Q: The target is an inhibitor I9 domain-containing protein from leotiomyceta: MSNRTKIRVTYDSLESYSSNGGNVSDIIEKDTGRPVAQTRSLPPFILPVELTESAITQLKAISGIKVEDVPNEENR

The starting design is an antibody Fv: VH: QVQLVQSGAEVKKPGASVKVSCKASGYTFTDFFMHWVRQAPGQGLEWVGWIYPKSGETFYAQKFRGRVTMTRDTSISTAYMELSRLRSDDTAVYYCARADPDYGPNVFDYWGRGTLVTVSS VL: QAVLTQPPSVSGAPGQRVTISCTGSSSNLGGGYRAHWYQQLPGTAPKLLIYGNKYRFSGVPDRFSGSKSGTSASLAITGLQAEDEADYYCQSFDNSLKAAVFGGGTQLTVL

In silico complex, binder last:
Amino acid sequence: MSNRTKIRVTYDSLESYSSNGGNVSDIIEKDTGRPVAQTRSLPPFILPVELTESAITQLKAISGIKVEDVPNEENR
Amino acid sequence: QVQLVQSGAEVKKPGASVKVSCKASGYTFTDFFMHWVRQAPGQGLEWVGWIYPKSGETFYAQKFRGRVTMTRDTSISTAYMELSRLRSDDTAVYYCARADPDYGPNVFDYWGRGTLVTVSS
Amino acid sequence: QAVLTQPPSVSGAPGQRVTISCTGSSSNLGGGYRAHWYQQLPGTAPKLLIYGNKYRFSGVPDRFSGSKSGTSASLAITGLQAEDEADYYCQSFDNSLKAAVFGGGTQLTVL
């Protein structure tokens, strides 16, 4: 079974969105089965999303984007 | 209803410049990339570049860098493409085309009707 | 010379199924970049048919469908009709050119 990690994906520039926005959206949509949740601004702000290791690896191979783990809420 | 209305046909001599306009309506002009694509007579489609109207940022295909300038006037929702140092092989129909971010940065969902630019001596 | 390769022409009779191929490389279709398809009727601007490999644009009949595998994409038209006679272009993004790229176009004739 797949483990998922909550990830923030960020475009470095408008040019990197222009180059890779379709590819990034495709990877996320295939992994989640849903359209990518993002703002309509350019570059879009992609809402943090839970992704499999396979999707994270694919995203990390793309230049011009940042792929970061999102810390879980702390226990009280 | 989305519409892209382009300026009329142009006839130019080699070495001149041409500026084509594309007036947008039916959507928020500043929220979408505007692309330019050309088609020589009897030939296929060739991408020229994009402008993001909100910021004025542009990106051009390598072939056109140094000869193309894309601008816009957000007060009248109009994009412009200027091509300088024209040659006979620049003869083409020039289209503006919108890219909707919902479909992707390079998915051209609405097109202008095209502007024929003829370069002849 | 187009970055994406399409057959120059295809033909079919009314009611038949035709397919139009689009072949790219590792820098475009083979690199995970999506295929999009446009119809251009004579004397008109291109019109979006298929985006994101397989999704039909608004108002496009379901007899048009798209697929992508590896470095190739395909447009299929079933129940061929006379009004389908047009030029068809595939389009993707090429990462080494940093550009939208098109196929050379396919002229569909309905016989």

How does it sit on the target?

A: Structures and outcomes here are all computed predictions, with no lab measurement behind them. HC and LC mark the antibody's heavy and light chains, each numbered sequentially; unprefixed residues are the target's.

The site is mostly helical. HC F33, HC W50 and HC Y52 gather around L14, with HC F33 and HC Y52 also reaching loop residue L42. HC D100 and HC D102 form salt bridges with R40, while the light chain lies along S19 to D26.

Q: Can HC F33L + HC E57K + HC P101E be regarded as beneficial?

A: No, it is predicted to be detrimental. In CDR-H1, HC L33 keeps L42 but loses the phenylalanine's packing against L14, Y17 and S18. HC K57 adds a salt bridge to E15, while HC E101 puts a charge against hydrophobic L42. Poorer nonpolar packing may outweigh the new bridge. The start remains the reference.

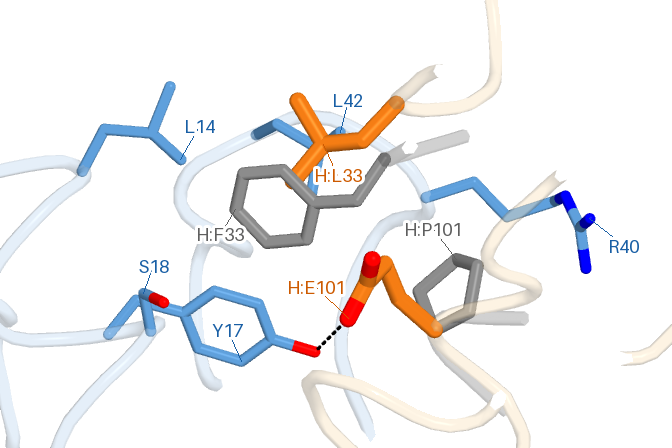
HC P101E and HC F33L, old side chains gray and new ones orange, with target L14, Y17, S18, R40 and L42 in blue. These views use one predicted model apiece and draw its polar contacts as dashes; the description keeps to bonds found in a majority of the models.

Q: Is HC W50H + HC Y52L + LC R34Q favourable?

A: No, it is predicted to be strongly unfavourable. The changes replace large CDR-H2 aromatics covering L14, S18 and L42, and an arginine lying against G22 and D26. Lost coverage is a plausible cause, but the variant cannot be placed reliably.

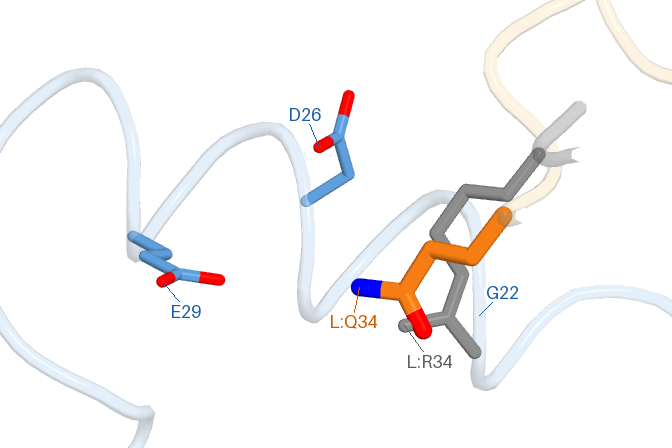
LC R34Q with target G22, D26 and E29.

Q: Does HC D31F + HC P105T + LC F93N improve binding?

A: No, a large regression is predicted. HC D31 only grazes L42, but HC P105 rests against Y17, S18 and G21, and LC F93 against S19. Polar replacements for those rings may fit the helix poorly, though the new contacts are too uncertain to tell.

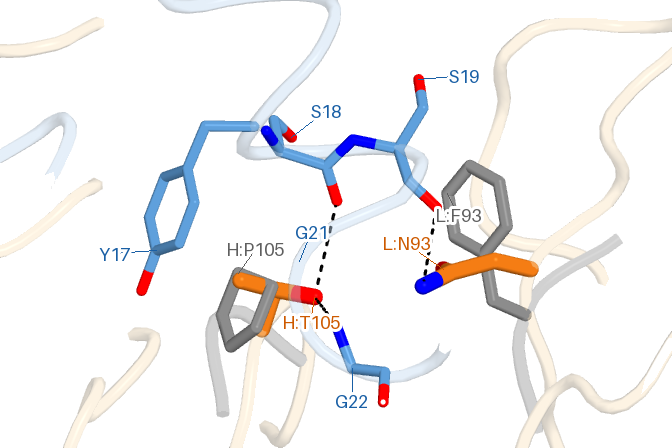
HC P105T and LC F93N with target Y17, S18, S19, G21 and G22.

Q: Gain, loss or no change from HC D31G + HC D102Q?

A: A predicted gain, making this the reference. HC G31 stays peripheral, and HC Q102 trades the R40 salt bridge for a hydrogen bond. Elsewhere, the HC P101 backbone bonds to Y17, LC Y33 switches from N20 to the S19 backbone, and LC R34 bonds to the S25 backbone. This wider resettling may explain the gain.

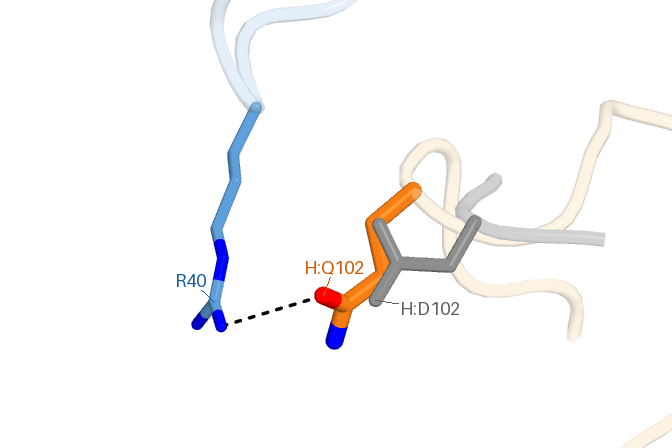
HC D102Q with target R40.

Q: Can HC F33M + LC G32N be considered beneficial?

A: Yes, it is modelled as beneficial, and both changes carry forward. Flexible, nonpolar HC M33 keeps L14 and L42 but gives up Y17, as does the HC P101 backbone. In CDR-L1, where glycine hardly reaches the target, LC N32 packs against D26 and I27 and hydrogen-bonds to K30. That added reach plausibly helps, though neither change is isolated.

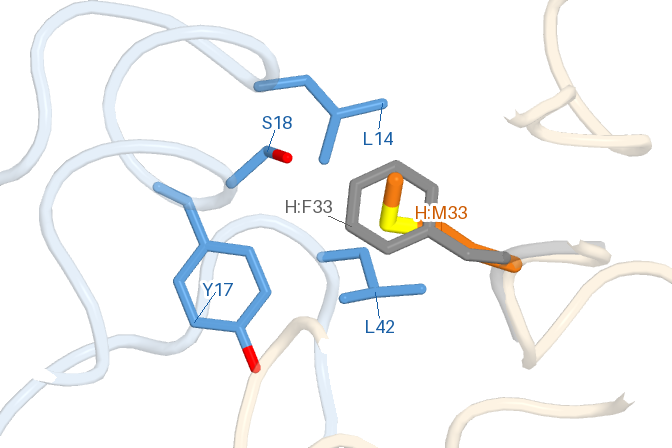
HC F33M with target L14, Y17, S18 and L42.

Q: Could you say whether HC M33F + HC N106Q + LC F93Q is favourable?

A: It is predicted to be unfavourable. HC F33 regains Y17, and HC Q106 adds a hydrogen bond to S18. LC Q93 keeps S19 but loses the ring's packing against S18. Extra hydrogen bonding evidently need not help, and the missing aromatic may matter more.

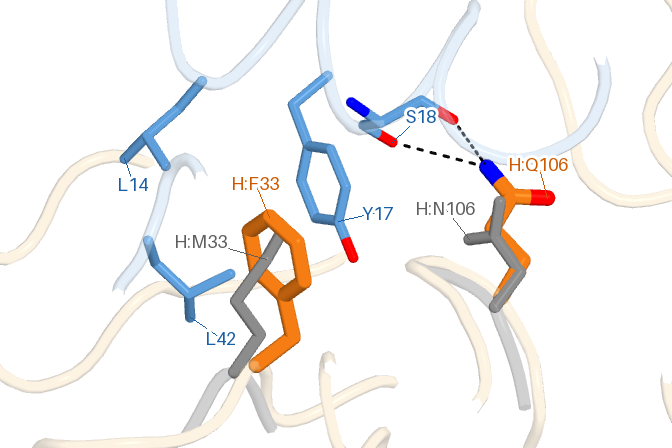
HC M33F and HC N106Q with target L14, Y17, S18 and L42.

Q: Does HC P101Y + HC G104L + LC N32H represent an improvement?

A: No, the prediction is a regression. HC Y101 loses proline's packing against R40 and L42, HC M33 also leaves L42, and HC L104 merely brushes the helix. LC H32 hydrogen-bonds to D26 and Q58 instead of K30. A looser hold on the target's loop may be the cost.

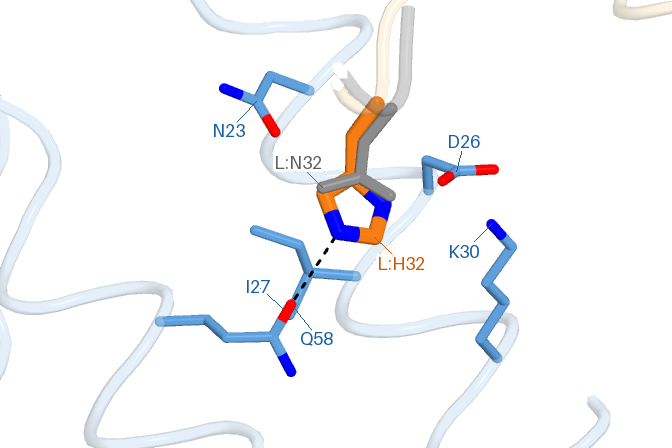
LC N32H with target N23, D26, I27, K30 and Q58.

Q: Gain, loss or no change from LC Y33L + LC Y55F?

A: Essentially no predicted change, so the reference stays. LC L33 loses tyrosine's bond to the S19 backbone and its packing against N23. In CDR-L2, LC F55 lacks the hydroxyl that bonds to E29. These contacts appear dispensable here.

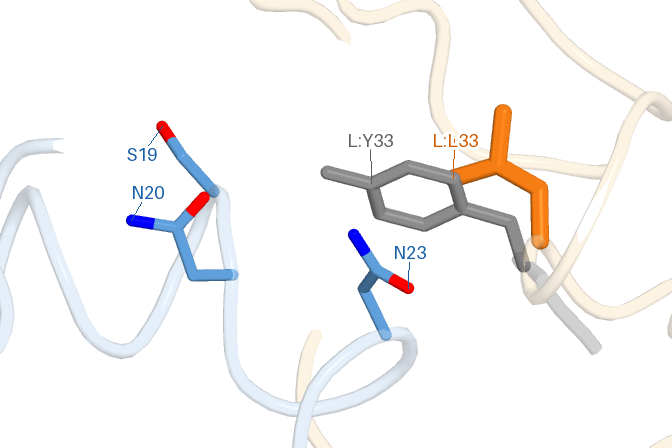
LC Y33L with target S19, N20 and N23.

Q: Is HC M33Y + HC Y52V + HC F59K beneficial?

A: No, it is computed to be highly detrimental, with no dependable placement on the target. In the reference, HC M33 and HC Y52 cover L14 and L42, while HC F59 lies against E15. Enlarging one side chain and shortening its neighbour may spoil the hydrophobic fit.

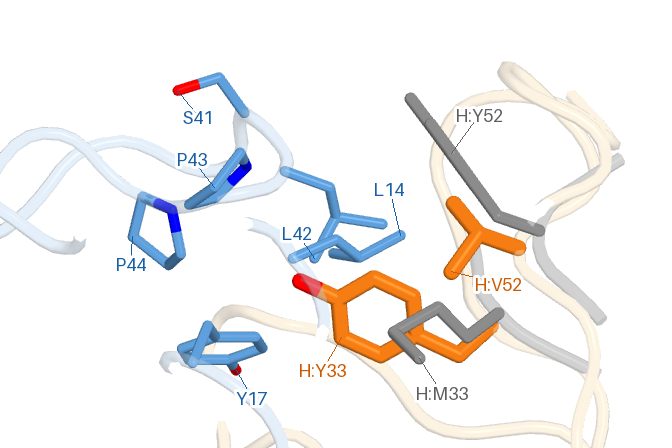
HC M33Y and HC Y52V, laid onto the reference's pose, with target L14, Y17 and S41 to P44.

Q: Is HC F59Y + LC Y55F + LC F93M favourable for binding?

A: No, it is predicted to be very unfavourable. HC Y59 still meets E15, LC F55 loses E29, and LC M93 keeps S19 but not S18. LC N32 also lets go of D26 and K30. Since LC Y55F is tolerated alongside LC Y33L, losing the LC F93 ring is a likelier, though unproven, cause.

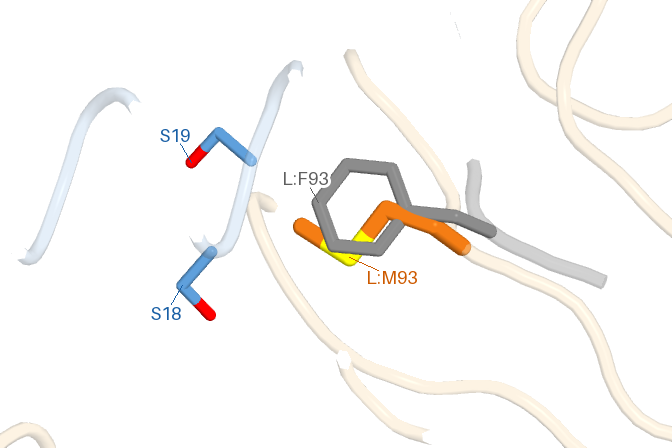
LC F93M with target S18 and S19.

Q: Does HC Q102D + LC G31A + LC N95R improve on the reference?

A: Yes, an improvement is predicted, and this becomes the reference. HC Q102 has no stable contact by this stage, and aspartate restores the R40 salt bridge. LC G31 only skims N23, whereas LC A31 bonds to K30 through its backbone. LC R95 just reaches N23, where asparagine makes no lasting contact. LC N32 gains bonds to N23 and Q58, while LC Y33 and LC R34 lose theirs to the target backbone. Charge pairing and a reseated CDR-L1 may both contribute.

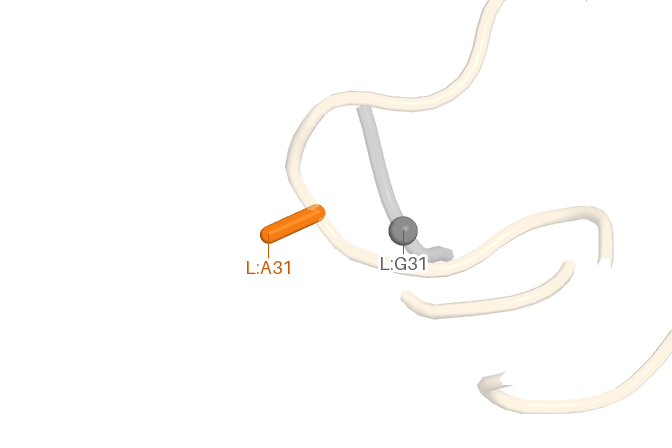
LC G31A, with no target residue close enough to be drawn.

Q: Gain, loss or no change from HC Y52M + LC F93S + LC R95H?

A: A large predicted loss. HC M52 still meets L14 and L42, and LC H95 gains a hydrogen bond to N20, but small LC S93 scarcely reaches S19. The bonds from LC N32 to N23 and LC Y55 to E29 disappear. The aromatic rings may supply a shape their replacements cannot.

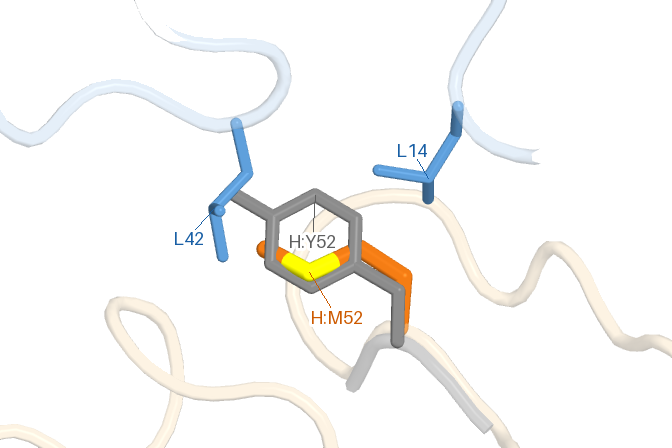
HC Y52M with target L14 and L42.

Q: Can HC F32Q + HC P101E + LC R34K be regarded as beneficial?

A: No, it is expected to be strongly detrimental. HC Q32 loses a faint touch on R40 and L42, and HC E101 exchanges L42 packing for an R40 salt bridge. LC K34 keeps D26 but loses arginine's S25 packing and E29 salt bridge, perhaps because its charged group spans less. HC M33 also slips off L14.

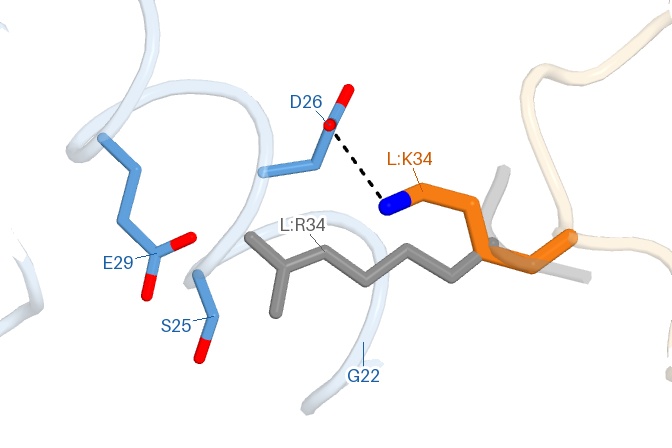
LC R34K with target G22, S25, D26 and E29.

Q: Would you call HC E57V + LC N53Y favourable?

A: It is predicted to be about neutral, and is not kept. HC V57 loses glutamate's contact with L14, while LC Y53, like the asparagine, stays at the fringe near D26, now also brushing K30. Neither position seems to bear much load.

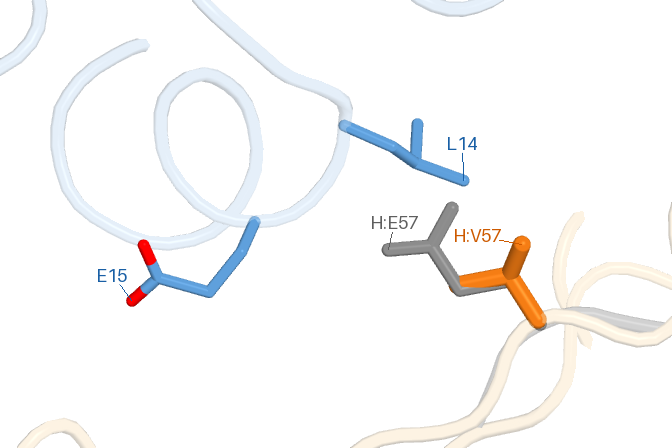
HC E57V with target L14 and E15.

Q: Does HC M33L + LC K98E represent an improvement?

A: No, predicted binding is about the same, and the reference stands. HC L33 covers L14 and L42 as methionine does, so leucine can serve in this setting. LC K98 barely reaches E15, and LC E98 puts a like charge near it without an evident net penalty.

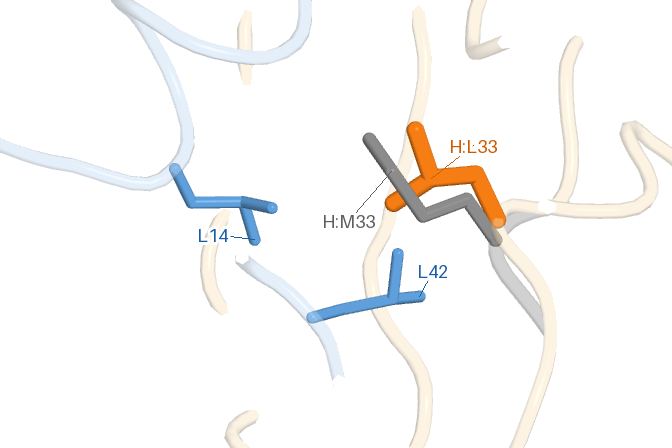
HC M33L with target L14 and L42.

Q: Which design comes out best overall?

A: The one carrying HC D31G + HC F33M + LC G31A + LC G32N + LC N95R, with HC D102 restored. It is predicted to be far better than the start, with a confidently modelled interface: VH: QVQLVQSGAEVKKPGASVKVSCKASGYTFTGFMMHWVRQAPGQGLEWVGWIYPKSGETFYAQKFRGRVTMTRDTSISTAYMELSRLRSDDTAVYYCARADPDYGPNVFDYWGRGTLVTVSS VL: QAVLTQPPSVSGAPGQRVTISCTGSSSNLGANYRAHWYQQLPGTAPKLLIYGNKYRFSGVPDRFSGSKSGTSASLAITGLQAEDEADYYCQSFDRSLKAAVFGGGTQLTVL

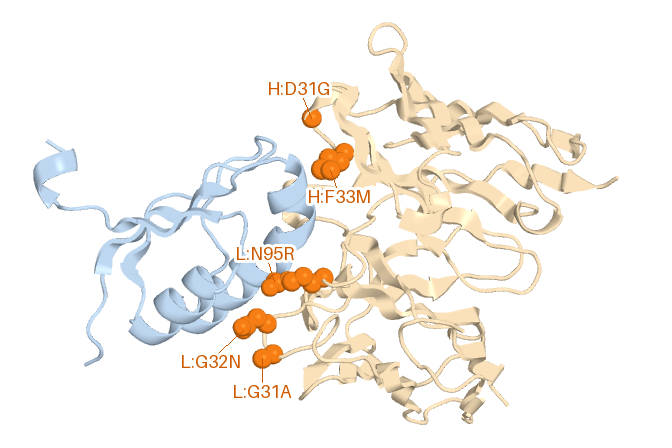
The final complex, target pale blue and binder pale orange, with side chains that differ from the start as orange spheres.

Q: What does this target want from a binder?

A: The predictions favour nonpolar cover over L14 and L42: methionine or leucine at HC 33, aromatic HC W50 and HC Y52, and compact HC P101. Along the helix, they favour the rings of HC P105 and LC F93 near S18 and S19.

Around that core, they favour matched polar groups: HC D100 and HC D102 for R40, LC R34 spanning D26 and E29, the LC A31 backbone meeting K30, and LC N32 bonding to N23, K30 and Q58.

They argue against replacing HC Y52, HC P101, LC R34 or LC F93. Every variant that does so fares worse, though always alongside other changes. They also discourage giving up core packing for an extra salt bridge or hydrogen bond.